A lysine on a helix of TsaE, the bacterial tRNA threonylcarbamoyladenosine biosynthesis protein, offers a binder two kinds of chemistry: a charged tip and a long nonpolar stem. That helix and a nearby strand form the site for a 63-residue minibinder.

Target sequence: MSRILNVISHSESETVGLAEKLAAFFKTGDVIVLTGDLGTGKTVFVRGLAKGMGHDEDLINSPSFTIINEYQGEKPLYHFDLYRMCDQHELYEIGWDEYLNRGGLIVVEWGEKAKNYLPSKYYQINFKLLNENEREIDISLESNE

Starting binder: NSNKFYKLSLTSTEDGKIKSKLNMFVLSDDKDIIEAAREIAIDIMVGVFGAKDVKVKLKEVEQ

This is the structural model for those sequences.
């Protein structure tokens, strides 16, 4: 694990703005795992990434029911939400390995549920509620080699 | 040593209170890379968080 960034966000606007700036940092083929409790800003962060990648952020919604939403473009975004997933084998049923090979940015909410299927290197972004107005956002690079 | 880690610690205060805080970690001893990271961190503090009077501290660390 290599630490990258730690910051405290005080609003959805700050979380969107941070993610928008960080979008240029992430490359096609990267996998970003978002962890943290409900309401800590994971989907808000995805909207910011989408905005920074040139996608319409208003089209970003949590794919909890569908498991994945795809956003096509020069830099595709594949947004997974594993909140409802009961068994990691469901990832193979929806074609997880295919998405790893398509060349786009993969963002996985509740990605700890897919730990055994993550690539050897991936970004982990943890969202922690500090109080009603503050969320800690911690970014690291994970390596399982 | 070729694998040095640096911590950029950024804080902003208003009326004597800390209003914004950001830490960025850099695995490089190349001064151009460190300066680029510093510029990115300041841009986030000022441009995203609206920080004023940003103080920057650079320190070699173990990760």
């Amino acid at each position: 694990m290599s630490r990258i960034l730690n910051v405290i966000s005080h609003s959805e606007s700050e979380t969107v703005g941070l993610a928008e700036k960080l979008a240029a940092f992430f490359k096609t083929g990267d996998v970003i795992v978002l962890t943290g409790d409900l309401g800590t800003g994971k989907t808000v962060f995805v909207r910011g990434l989408a905005k920074g990648m040139g996608h319409d952020e208003d089209l970003i919604n949590s794919p909890s029911f569908t498991i994945i939403n795809e956003y096509q473009g020069e830099k595709p975004l594949y947004h997974f939400d594993l909140y409802r997933m009961c068994d990691q084998h469901e990832l193979y049923e929806i074609g997880w390995d295919e998405y790893l090979n398509r060349g786009g940015l993969i963002v996985v909410e509740w990605g700890e549920k897919a730990k055994n299927y993550l690539p050897s290197k991936y970004y982990q972004i943890n969202f922690k509620l500090l109080n009603e107005n503050e969320r800690e956002i911690d970014i690291s690079l994970e390596s399982n080699e | 040593n070729s694998n040095k880690f640096y911590k950029l610690s950024l804080t902003s205060t208003e009326d004597g209170k800390i209003k914004s805080k950001l830490n960025m970690f850099v695995l490089s001893d190349d001064k151009d890379i460190i300066e680029a990271a510093r510029e990115i961190a300041i841009d986030i503090m000022v441009g995203v968080f609206g920080a004023k009077d940003v103080k920057v501290k650079l320190k070699e660390v173990e990760q």

The binder's second strand pairs with the target strand through backbone hydrogen bonds to target Ile4 and Asn6. Its helix lies against the target helix, where binder Asp43 forms a salt bridge with that lysine, Lys21.

All structures and mutation effects here are inferred from computed predictions, not measured. Each trial mutates the baseline, meaning the best binder so far, and only improvements carry forward.

## Trial 1: K19M, L22F

Problem: On the binder's pairing strand, Lys19 grazes target His10, and Leu22 rests against target Leu5 and Val7. How is binding affected by K19M with L22F?

Solution: Negatively, the prediction says. No reliable bound arrangement emerges. Phenylalanine may be too bulky for leucine's place, though either mutation could be responsible.

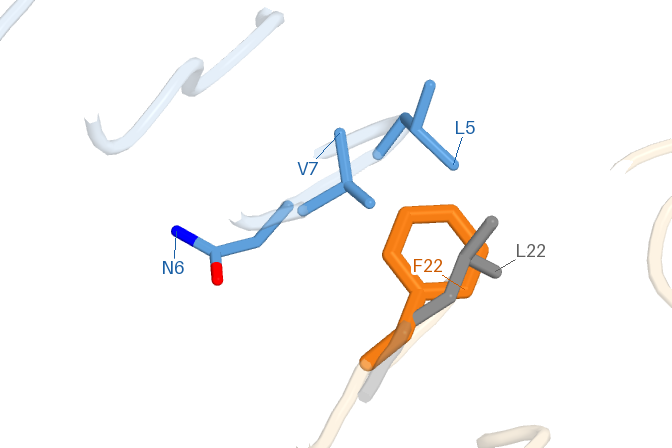
L22F overlaid on the baseline pose near target Leu5, Asn6 and Val7, with the old side chain gray, the new one orange and target residues blue. The close-ups each come from a single predicted structure, whose polar contacts are dashed; a bond that most other predictions lack is treated as absent in the text.

## Trial 2: N23Y, M24Y

Problem: Binder Asn23 pairs its backbone with target Asn6, and binder Met24 contacts target Leu5. True or false: N23Y with M24Y strengthens binding.

Solution: False; predicted binding gets weaker. The binder's placement becomes uncertain, leaving no contacts to show whether one tyrosine or both cause the loss.

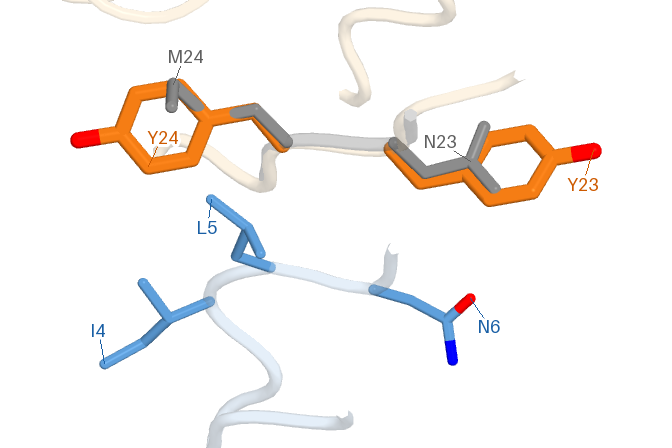
N23Y and M24Y beside target Ile4, Leu5 and Asn6.

## Trial 3: K21R, F49R

Problem: The binder's own Lys21 brushes target Val7 and Ile8, while Phe49 on its helix presses against target Val7 and Glu14. Were the binder to carry K21R and F49R, how would it fare?

Solution: Likely worse than the baseline. The complex cannot be modelled with confidence, plausibly because a charged arginine covers target Val7 less well than an aromatic ring.

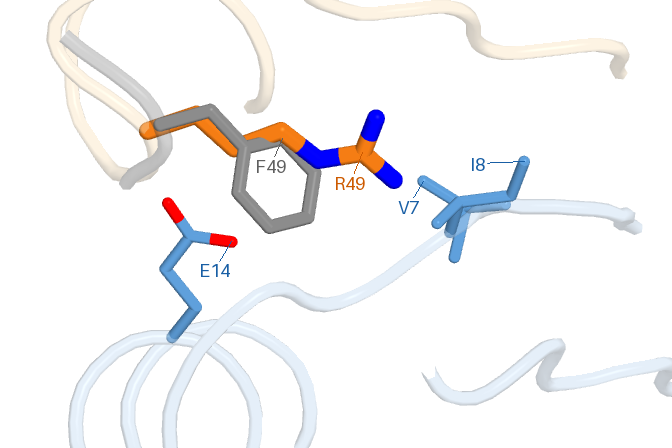
F49R overlaid on the baseline pose near target Val7, Ile8 and Glu14.

## Trial 4: K19R, L22V

Problem: Binder Lys19 skims target His10, and binder Leu22 reaches target Leu5 and Val7. Should K19R with L22V be considered a gain-of-binding variant?

Solution: No, it is predicted to lose binding. There is no dependable pose. Valine suits strands but may be too short here, although its effect is not separated from K19R.

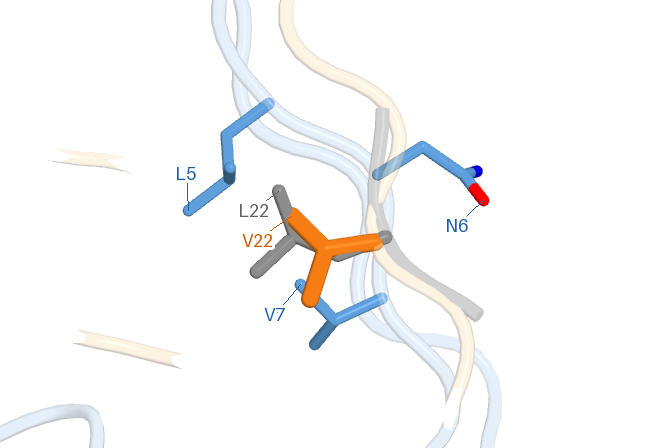
L22V beside target Leu5, Asn6 and Val7.

## Trial 5: V48M

Problem: Val48 on the binder helix sits against target Gly17 and Leu18. Does V48M leave affinity intact?

Solution: No, predicted affinity drops. This mutation alone leaves the docking uncertain. Glycine has no side chain and lets helices approach closely, so compact valine probably fits where the longer methionine does not.

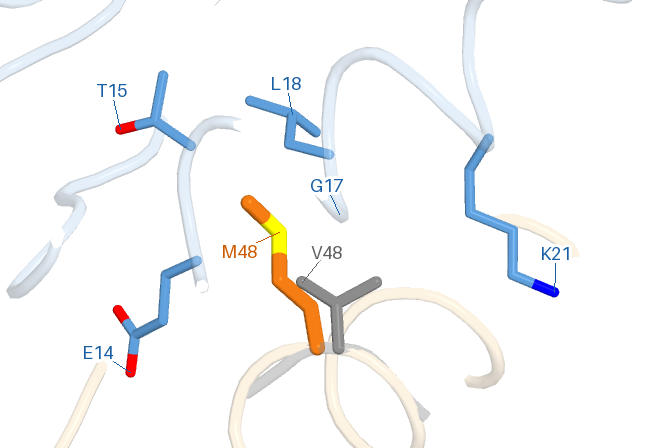
V48M overlaid on the baseline pose near target Glu14, Gly17, Leu18 and Lys21.

## Trial 6: K21N, N23W, V48N

Problem: Binder Lys21 lightly touches target Val7 and Ile8, binder Asn23 pairs with target Asn6, and binder Val48 covers target Gly17 and Leu18. How do K21N, N23W and V48N affect binding?

Solution: Negatively, as computed. No trustworthy complex results. Putting polar asparagine against target Leu18 is one possible cost among the three changes.

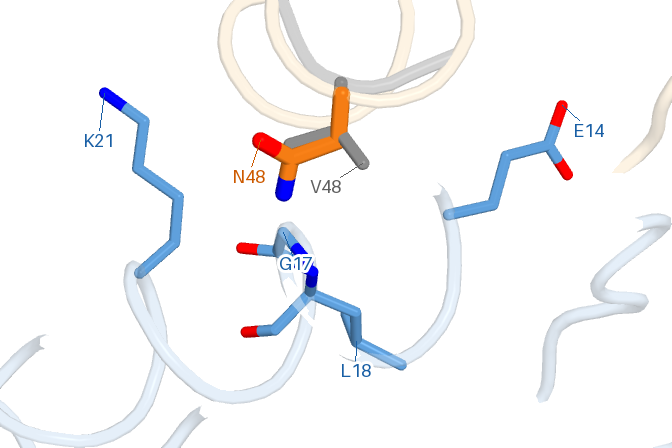
V48N overlaid on the baseline pose near target Glu14, Gly17, Leu18 and Lys21.

## Trial 7: F25I

Problem: Phe25 on the binder strand lies against target Arg3 and Ile4, pairing its backbone with the latter. True or false: F25I strengthens binding.

Solution: False; modelled binding weakens, and the pose is in doubt. Isoleucine can make the same backbone bonds, so the loss probably reflects the missing broad, flat ring.

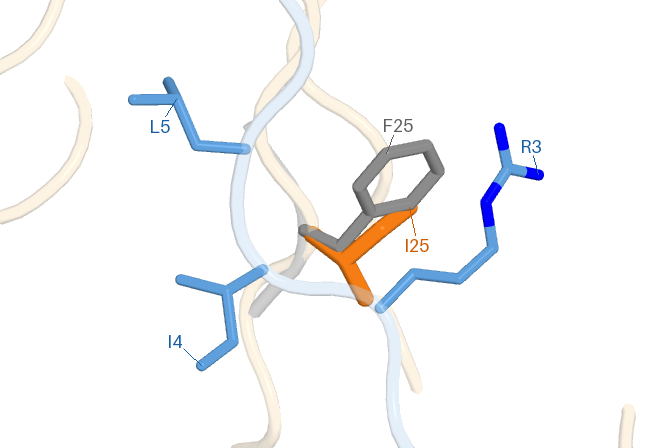
F25I overlaid on the baseline pose near target Arg3, Ile4 and Leu5.

## Trial 8: L22M, I44S, F49H

Problem: Binder Leu22 meets target Leu5 and Val7, Ile44 on the binder helix meets target Leu18, and binder Phe49 meets target Val7 and Glu14. How would a binder carrying L22M, I44S and F49H fare?

Solution: Likely worse than the baseline. It finds no convincing position. Serine and histidine make the helix face more polar, which may undermine its hydrophobic packing.

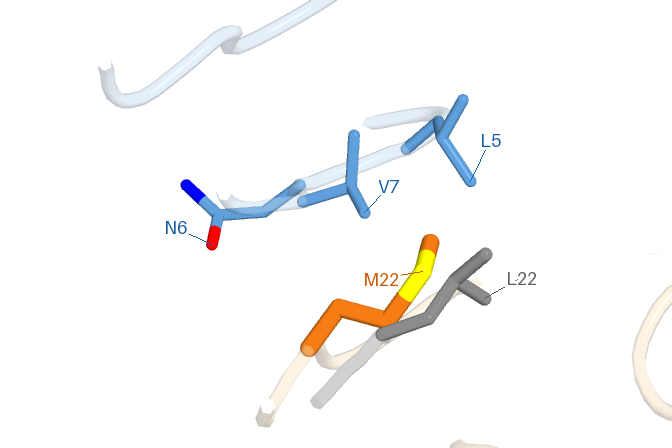
L22M overlaid on the baseline pose near target Leu5, Asn6 and Val7.

## Trial 9: V48A, F49I, Q63M

Problem: Binder Val48 and Phe49 together cover target Val7, Glu14, Gly17 and Leu18, while the binder's terminal Gln63 grazes target Ser2 and Arg3. Do V48A, F49I and Q63M make a gain-of-binding variant?

Solution: No, a loss is predicted. The interface is unresolved, but shrinking two neighboring side chains could leave gaps in it.

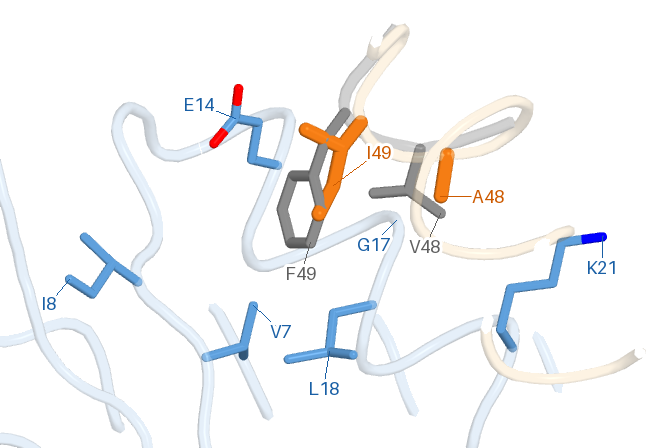
V48A and F49I overlaid on the baseline pose near target Val7, Glu14, Gly17 and Leu18.

## Trial 10: I40F

Problem: Ile40 on the binder helix makes no consistent contact with the target. Does I40F leave affinity unchanged?

Solution: No, predicted affinity actually increases. Binder Phe40 reaches target Leu22, and binder Ile44 gains packing against target Lys21, though binder Met24 loses its packing with target Leu5. The larger ring probably covers nonpolar surface beyond isoleucine's reach. I40F joins the baseline.

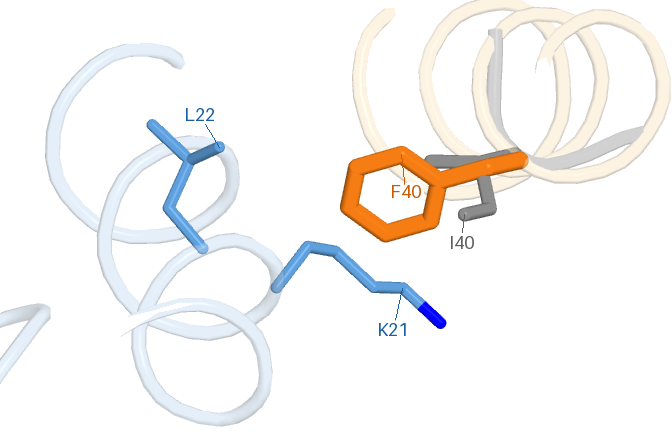
I40F beside target Lys21 and Leu22.

## Trial 11: L22V, F25I, V48H

Problem: Binder Leu22 contacts target Leu5 and Val7, and binder Phe25 contacts target Arg3 and Ile4. Binder Val48 now nestles among target Glu14, Gly17, Leu18 and Lys21. How is binding affected by L22V, F25I and V48H?

Solution: Very negatively, by prediction. No credible pose remains. F25I is unfavorable alone in trial 7, and disturbing two more packing positions may compound the damage.

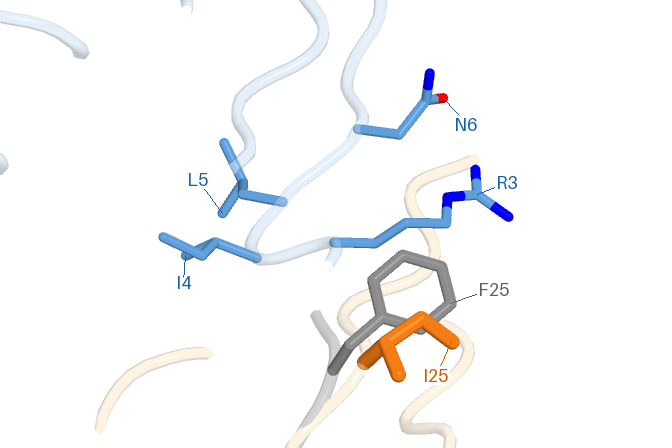
F25I overlaid on the baseline pose near target Arg3, Ile4, Leu5 and Asn6.

## Trial 12: D43S

Problem: Asp43 on the binder helix forms the salt bridge with target Lys21. True or false: D43S strengthens binding.

Solution: False; predicted binding is essentially unchanged. Serine only brushes target Lys21, and binder Val48 stops packing against that lysine. The bridge apparently adds little, perhaps because water competes for both charges. The baseline keeps Asp43.

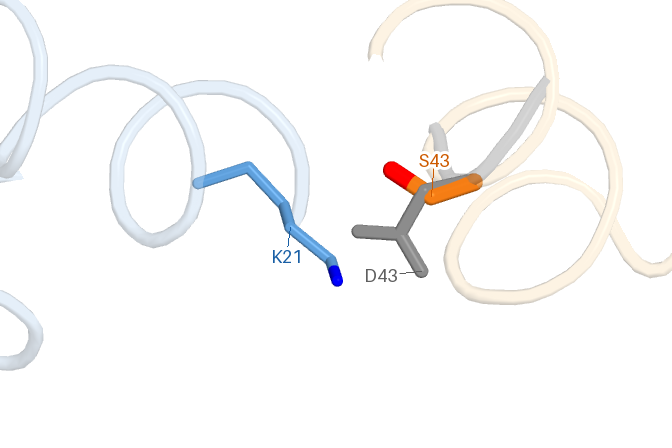
D43S beside target Lys21.

## Trial 13: M24W, F25L

Problem: Binder Met24 now only skims target Ile4 and Leu5, while binder Phe25 lies against target Arg3 and Ile4. Were the binder to carry M24W and F25L, how would it fare?

Solution: Likely worse than the baseline. Its placement is unreliable. Losing the ring at binder position 25 may hurt again, and tryptophan may crowd the paired strands.

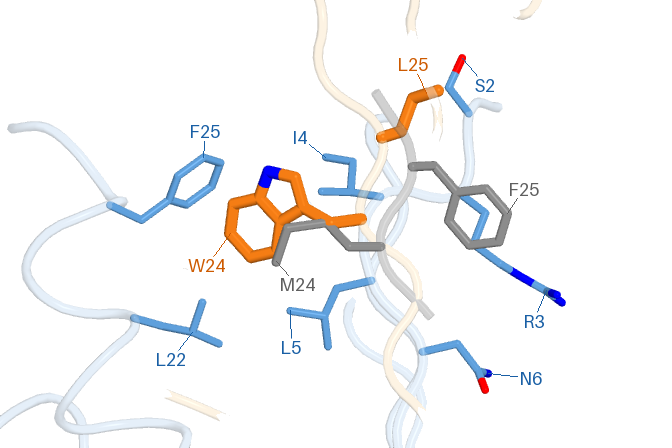
F25L and M24W with target Arg3, Ile4, Leu5, Leu22 and Phe25.

## Trial 14: S20N, G47S

Problem: Neither Ser20 on the binder strand nor Gly47 on its helix touches the target consistently. Should S20N with G47S be considered a gain-of-binding variant?

Solution: Yes, it gains predicted binding. Binder Asn20 grazes target His10, binder Ser47 grazes target Lys21, and binder Met24 settles back against target Leu5. These modest contacts do not clearly explain the gain; replacing flexible glycine might steady the helix. Both mutations carry forward.

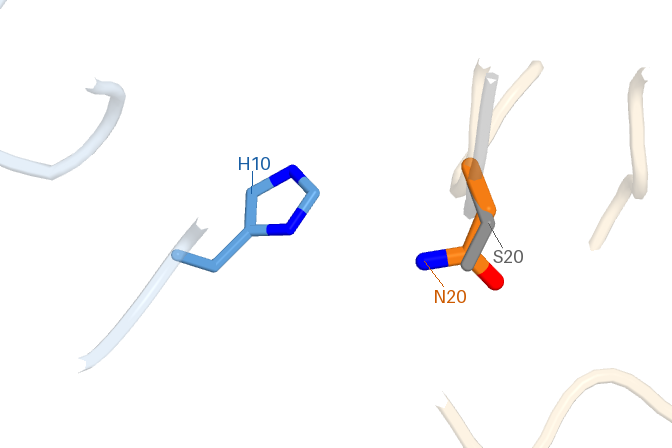
S20N beside target His10.

## Trial 15: F25Y, V48K

Problem: Binder Phe25 rests on target Arg3 and Ile4, and binder Val48 on target Glu14, Gly17, Leu18 and Lys21. Does F25Y with V48K leave affinity intact?

Solution: No, computed affinity drops sharply. Tyrosine preserves the old ring's contacts and backbone bond. Binder Lys48 forms a salt bridge with target Glu20, but of valine's partners it keeps only Gly17, and the binder shifts. Lost packing seems the likelier cause, though V48K is not tested alone.

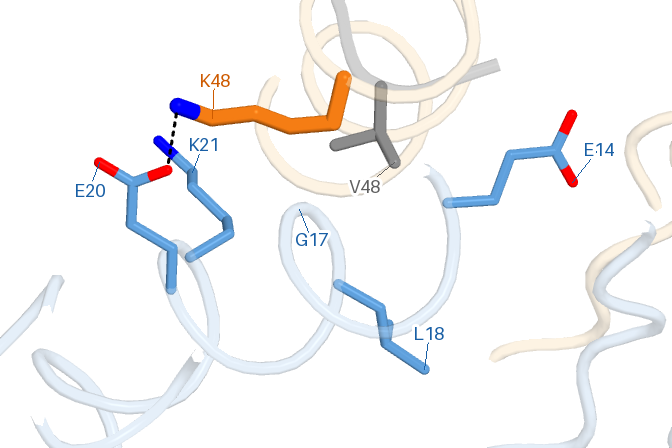
V48K among target Glu14, Gly17, Leu18, Glu20 and Lys21.

## Trial 16: S47N, F49Y

Problem: Binder Ser47 lightly touches target Lys21, and binder Phe49 leans on target Val7 and Glu14. How do S47N and F49Y affect binding?

Solution: Negatively, and the predicted loss is large. Binder Tyr49 keeps both partners, but binder Asn47 has no lasting contact and binder Val48 loses target Leu18. Either the added hydroxyl or the asparagine may disturb how the helices meet.

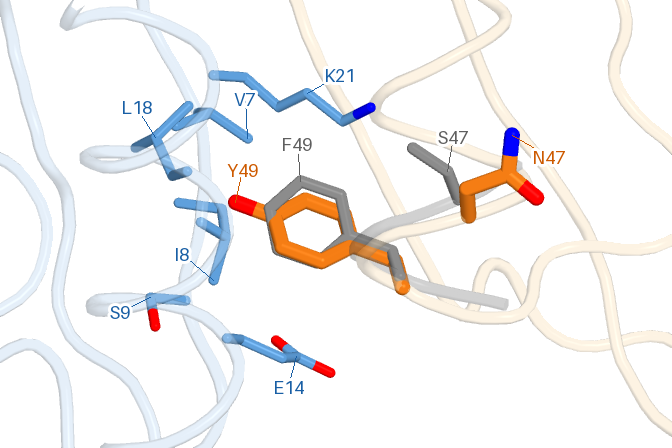
F49Y and S47N near target Val7, Glu14, Leu18 and Lys21.

## Trial 17: F5I, K19F, V48F

Problem: Phe5 on the binder's first strand grazes target Ser2, and binder Lys19 now has a backbone hydrogen bond with target His10. Binder Val48 fits against target Gly17 and its helical neighbors. True or false: F5I, K19F and V48F together strengthen binding.

Solution: False; binding is expected to be far weaker. No clear pose emerges. A ring facing target Gly17 could wedge the helices apart, though the other mutations may contribute.

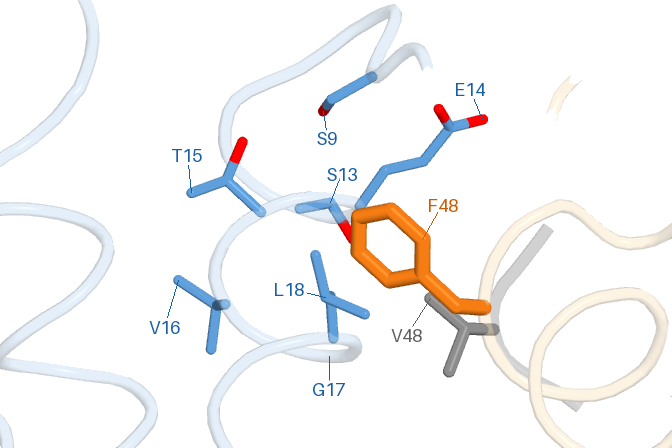
V48F overlaid on the baseline pose near target Ser13, Glu14, Gly17 and Leu18.

## Trial 18: K21L, N23Y, A37R

Problem: Binder Lys21 skims target Asn6, Val7 and Ile8, binder Asn23 pairs with target Asn6, and Ala37 on the binder helix has no regular target partner. How would a binder carrying K21L, N23Y and A37R fare?

Solution: Likely far better than the baseline. Binder Tyr23 keeps the backbone bond and adds packing against target Asn6, while binder Leu21 retains lysine's light contacts. Target Phe25 is now brushed by binder Arg37 and packed against by binder Phe40, although binder Val48 loses target Lys21. The added aromatic packing may explain the gain, but no mutation is isolated. N23Y also appears in trial 2, so that loss may stem from M24Y or from the different background. All three mutations are kept.

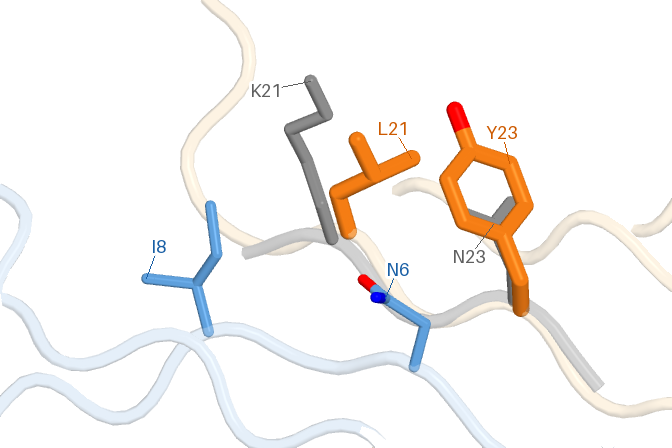
N23Y and K21L beside target Asn6 and Ile8.

## What the target wants

The best design carries S20N, K21L, N23Y, A37R, I40F and G47S. Its interface is confidently modelled, and it is predicted to bind far better than the start.

Final binder: NSNKFYKLSLTSTEDGKIKNLLYMFVLSDDKDIIEARREFAIDIMVSVFGAKDVKVKLKEVEQ

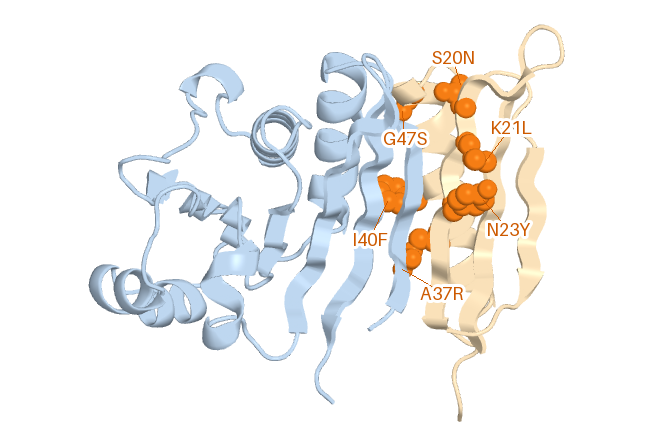
The whole final complex, with the target pale blue, the binder pale orange and side chains that differ from the start as orange spheres.

The predictions favor a binder strand that pairs with the backbone of target Ile4 and Asn6 and covers that strand with nonpolar and aromatic side chains. Binder Leu22 and Met24 lie over target Leu5, binder Tyr23 over target Asn6, and binder Phe25 over target Arg3 and Ile4. The evidence is most direct for keeping the ring at position 25.

On the binder helix, they favor a large aromatic at position 40 to reach target Leu22 and Phe25, hydrophobic Ile44 against target Leu18, compact Val48 opposite target Gly17, and Phe49 beside target Val7. Binder positions 22, 44 and 49 change only alongside others, so those preferences are less certain. The salt bridge from binder Asp43 appears dispensable.

The predictions disfavor trading the binder's ring at position 25 for an aliphatic side chain, making the helix's packing face polar, and replacing Val48, where every variant tried fares worse, even one that gains a salt bridge.